The target was holo-[acyl-carrier-protein] synthase from Photobacterium profundum: MAIIGLGTDIADIERVDKVFARSGDAFAERILAPSELVIYHSLKLKARYLAKRFAVKEAASKALGTGIACGVSFQDFIVSNDERGKPLLSLSGKAAELAESMGVKHVHLTLADEKRYAVATVILES

The starting design was a 66-residue minibinder: GEEEKERIPERYKKRLDAFAEEVLEYYQQNPGDVSLADLADEIEAREARIMAELVEEIEEAEEAAQ

The binder's two helices lay across the target's β-strands. There the target offered hydrophobic side chains (L6, I10, Y117, V119, I123 and the loop residue I3) interspersed with threonines (T8, T110, T121), along with charged groups such as K62, E114 and R116. Below, residues belong to the binder unless assigned to the target. Every structure, gain, loss and unchanged result was a computational estimate, not a measurement.

## Variant 1: A20W

A20, in the first helix, rested against target L6. Tryptophan here gave a predicted loss, and no reliable binding mode emerged. The indole was probably too large for the space.

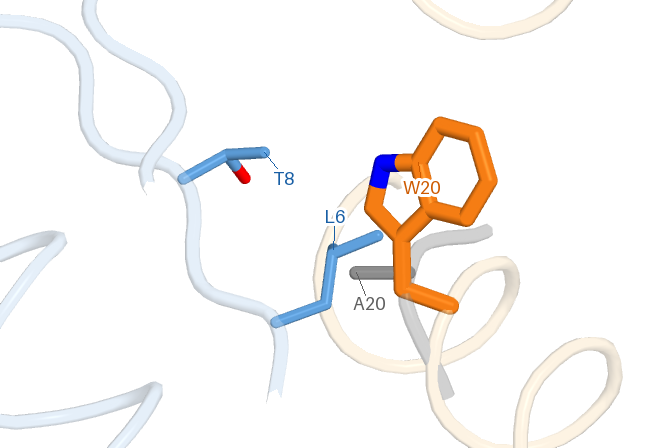
A20W beside target L6 and T8, with the old side chain in gray, the new one in orange and target residues in blue. Dashes in these pictures mark polar contacts in a single prediction; the text goes by what most predictions agree on, which may be fewer bonds.

## Variant 2: Q28I

Q28, further along that helix, only grazed target I3. The isoleucine variant underperformed in silico. I28 made no lasting contact, although D17 gained a hydrogen bond to target T8. The substitution may have exposed a hydrophobic group with no partner.

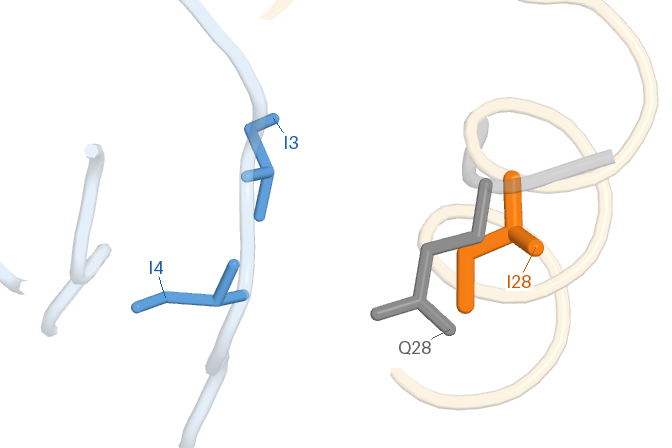
Q28I near target I3 and I4.

## Variant 3: E44S

E44, in the second helix, lay against target T110. With serine, predicted binding was much weaker, and the binder could not be placed with confidence. Serine may have been too short to preserve the contact, and it also favors helices less than glutamate.

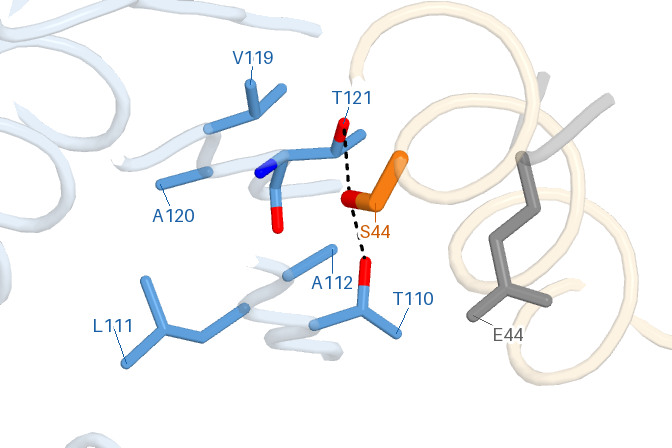
E44S with target T110, A112, V119 and T121.

## Variant 4: L16S

L16 covered target T8 and I10 from the first helix. Replacing it with serine caused a large predicted loss and left the complex poorly defined. A small hydroxyl side chain presumably could not bury the surface that leucine had.

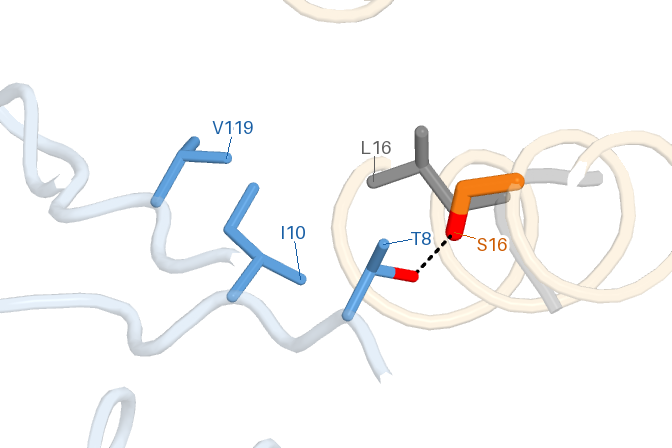
L16S with target T8, I10 and V119.

## Variant 5: K5G, K13L, L24F, L36V

K5 sat near the like-charged target R116, K13 touched target I10, and L24 met target I3. From the second helix, L36 contacted target I3, H108 and I123. The four substitutions underperformed badly in silico. No dependable arrangement was found, and the damage could not be traced to any one change.

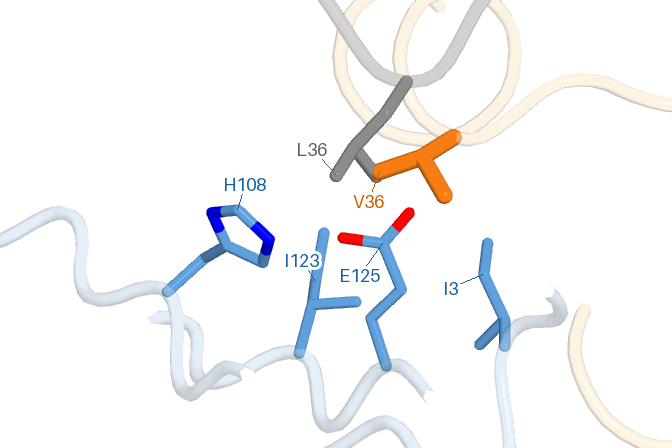
L36V among target I3, H108, I123 and E125.

## Variant 6: K5Q, E47T, L54V, E62Y

K5 lay near target R116, with which E62 formed a salt bridge while close to the like-charged target E14. E47 touched target V119 and hydrogen-bonded to target T121, and L54 met target I10 and Y117. Predicted binding was far weaker, with no convincing placement. Disrupting favorable contacts may have outweighed any relief of repulsion.

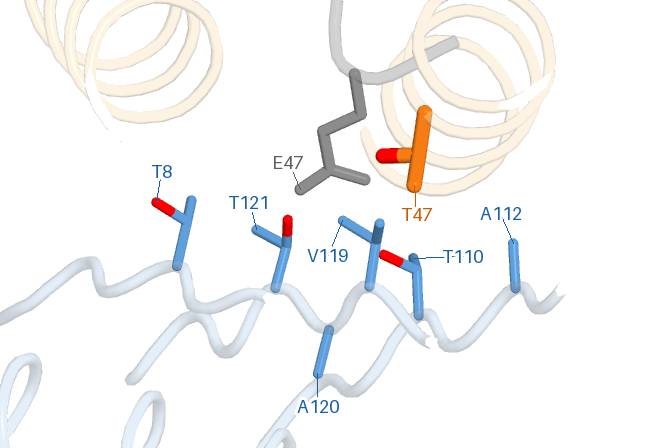
E47T facing target T110, V119 and T121.

## Variant 7: Y27F, L54A, V55A, I58M

Y27 leaned on target I3. In the second helix, L54 contacted target I10 and Y117, V55 brushed target E114 and Y117, and I58 met target R116 and Y117. The combination produced a predicted loss.

F27 retained target I3, both alanines touched target Y117, and M58 kept only target R116. E47 gained hydrogen bonds, but P9 lost target Y117 and I43 traded target L6 for target I123. Thinner hydrophobic packing was a possible cause.

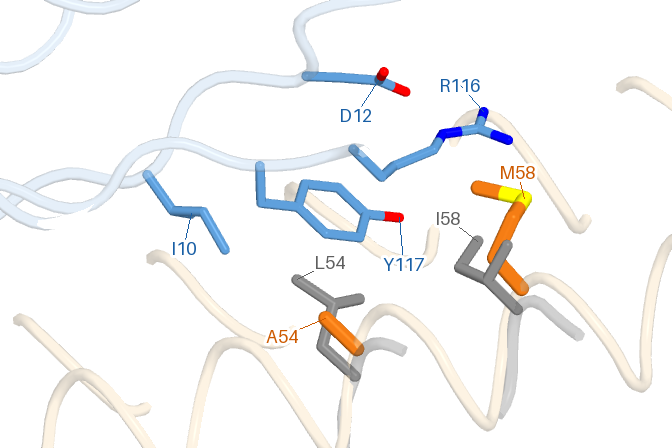
I58M and L54A near target I10, R116 and Y117.

## Variant 8: K13Y

K13, in the first helix, lay along target I10. Tyrosine brought a large predicted loss, and the binding geometry became uncertain. A rigid ring may have fitted poorly where a flexible, positive chain had sat near the acidic target D9.

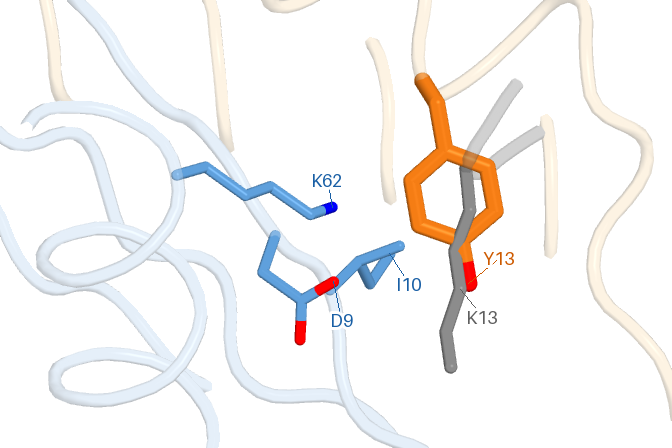
K13Y with target D9, I10 and K62.

## Variant 9: P9F, E47Q, V55A, I58V

In the starting sequence, still the working design, P9 touched target Y117 and E47 engaged target V119 and T121. V55 skimmed target E114 and Y117, while I58 contacted target R116 and Y117. Predicted binding was much stronger, and all four substitutions entered the working design.

F9 spread over target I10, A11, D12, R15 and Y117. Q47 kept target V119 and hydrogen-bonded to target T110 and T121. A55 settled on target Y117, while V58 made only glancing contact. Elsewhere, K13 gained a salt bridge to target D9, A20 shifted to target T8, and L54 lost target I10. The broad phenyl ring, the removal of a helical proline, and an amide that both donates and accepts hydrogen bonds could each have helped, but none was tested alone.

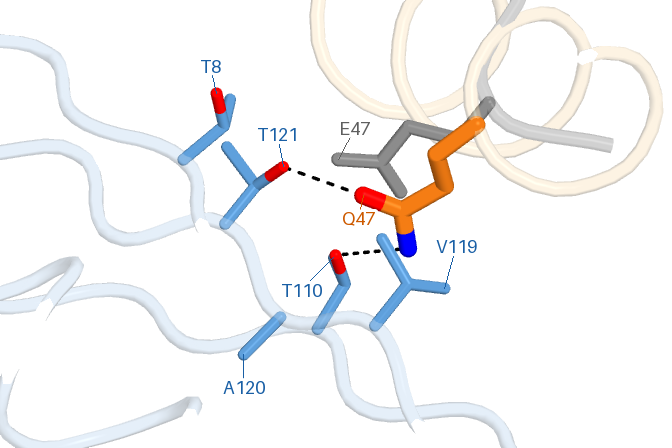
E47Q with target T110, V119 and T121.

## Variant 10: I43H

I43, in the second helix, rested on target T121. The histidine variant markedly underperformed the new working design in silico. H43 kept that contact, but L16 lost target T8 and D9, and M51 lost target I10. The wider, polar ring may have disturbed the seating of both helices.

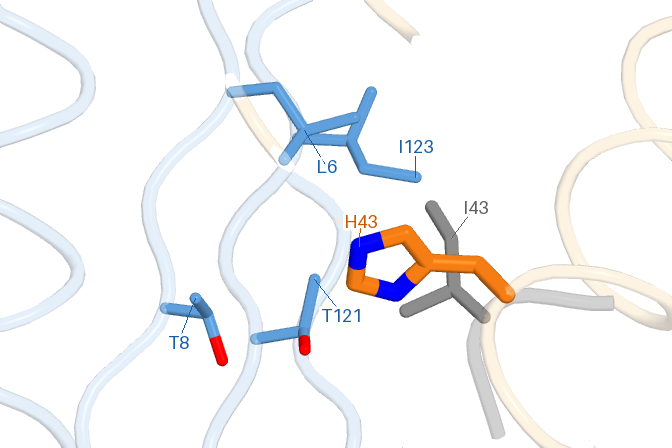
I43H among target L6, T8, T121 and I123.

## Variant 11: L54I

L54 lay against target Y117. Exchanging it for isoleucine weakened predicted binding. The contact survived, and L39 and I43 reached target I123, but M51 lost target I10 and A118, and A55 lost target Y117. Branching nearer the backbone perhaps unsettled the neighboring side chains.

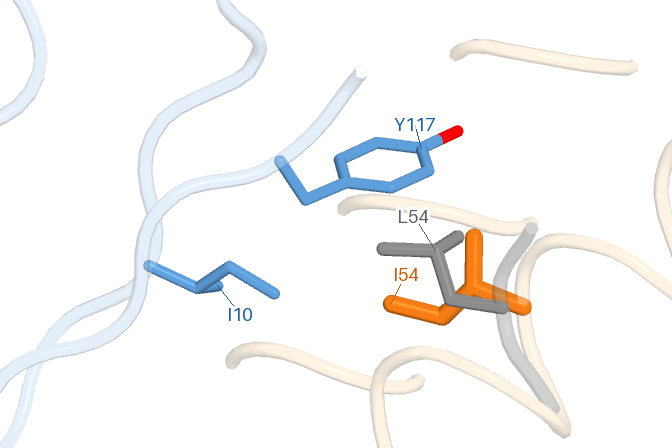
L54I beside target I10 and Y117.

## Variant 12: Q47Y, L54E, A55R, V58W

Q47 hydrogen-bonded to target T110 and T121, L54 and A55 met target Y117, and V58 grazed target R116 and Y117. A large predicted loss followed these substitutions, with no credible complex. Together, the added bulk and charge probably kept the second helix from lying flat.

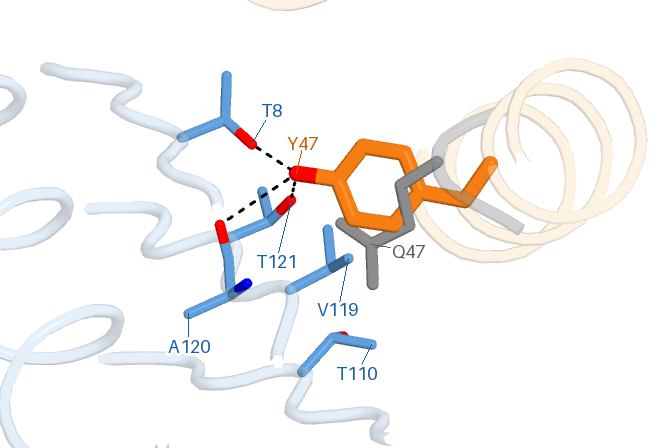
Q47Y with target T8, T110, V119 and T121.

## Variant 13: F9N, K13M, A55R, E62D

F9 covered the patch around target I10 and Y117, and A55 also touched target Y117. K13 and E62 formed salt bridges with target D9 and R116, respectively. Predicted binding became far weaker, and the binder's position was unresolved. Losing the ring and the lysine's charge was a plausible cause, though the other substitutions could have contributed.

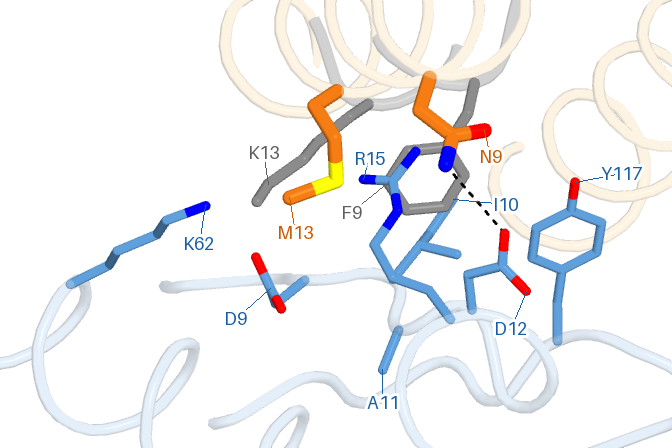
F9N and K13M near target D9, I10, R15 and Y117.

## Variant 14: A40Q

A40, in the second helix, had no persistent contact with the target. Glutamine gave a predicted gain and was carried forward. Q40 only lightly touched target H108, T110 and I123, while L39 and I43 gained target I123 and A55 loosened from target Y117. A subtle reseating may have helped, but the contacts did not clearly explain the gain.

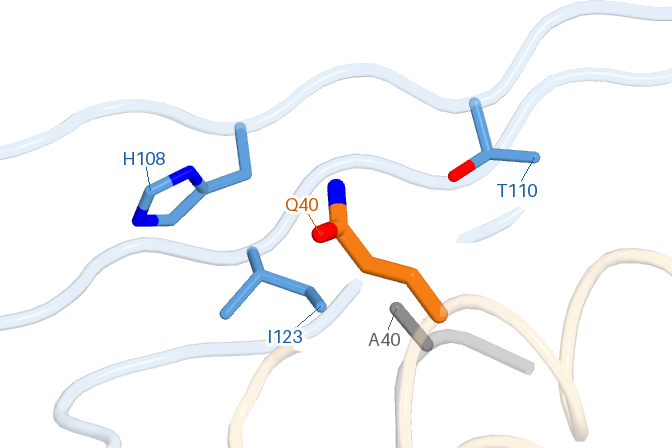
A40Q near target H108, T110 and I123.

## Variant 15: I43T

I43 now contacted target T110, T121 and I123. With threonine, predicted binding was essentially unchanged, and the working design kept isoleucine. T43 touched only target T121, but L16 gained a backbone hydrogen bond to target T8 and A55 regained target Y117. Given the histidine result, a compact, β-branched shape seemed to matter more than hydrophobicity.

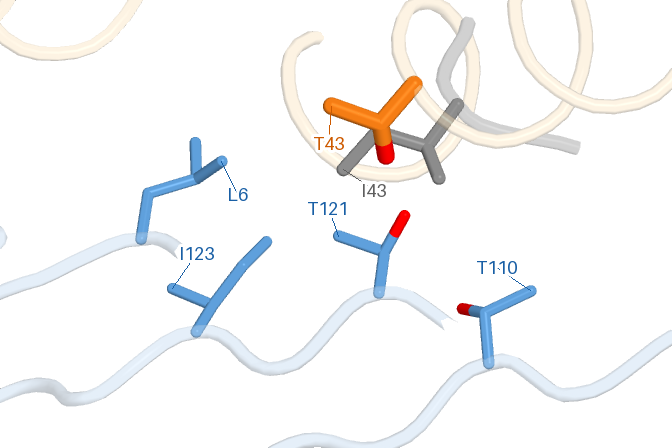
I43T with target L6, T110, T121 and I123.

## Variant 16: A55T

A55 made only marginal contact with target Y117. The threonine variant outperformed the working design in silico and replaced it. T55 hydrogen-bonded to target E114, and the distant Q28 gained a hydrogen bond to the backbone of target I3. A small hydroxyl donor likely suited the neighboring carboxylate.

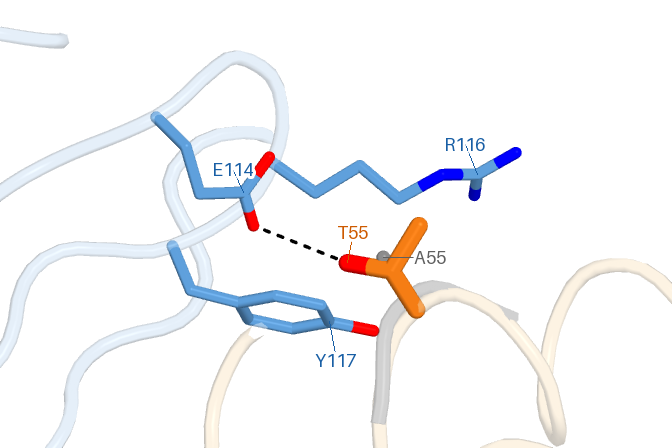
A55T beside target E114, R116 and Y117.

## The final design

The best design overall was variant 16, which carried P9F, A40Q, E47Q, V55T and I58V and had much stronger predicted binding than the start: GEEEKERIFERYKKRLDAFAEEVLEYYQQNPGDVSLADLQDEIEARQARIMAELTEEVEEAEEAAQ

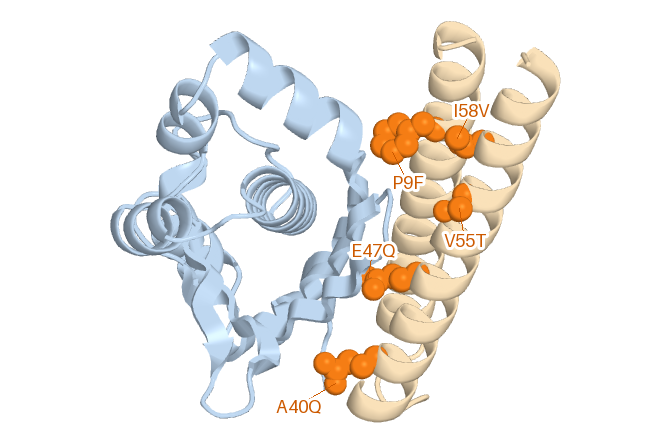
The final complex, with the target in pale blue, the binder in pale orange and side chains that differ from the start as orange spheres.

## What the target wanted

The predictions favored hydrophobic cover along the strands: F9 and L16 around target I10, V23 and L24 at target L6, and M51 and L54 at target Y117. Near the target's threonines, they favored a compact, β-branched residue at 43 and glutamine at 40, with Q47 hydrogen-bonding to target T121. Support for F9 and Q47 came only from combined substitutions. A small donor at 55 suited target E114, and K13, D17 and E62 complemented the charges of target D9, K62 and R116.

The predictions disfavored large or polar rings in place of K13, A20 or I43, serine at 16 or 44, isoleucine at 28 or 54, and combined bulk and charge along the second helix's contact face.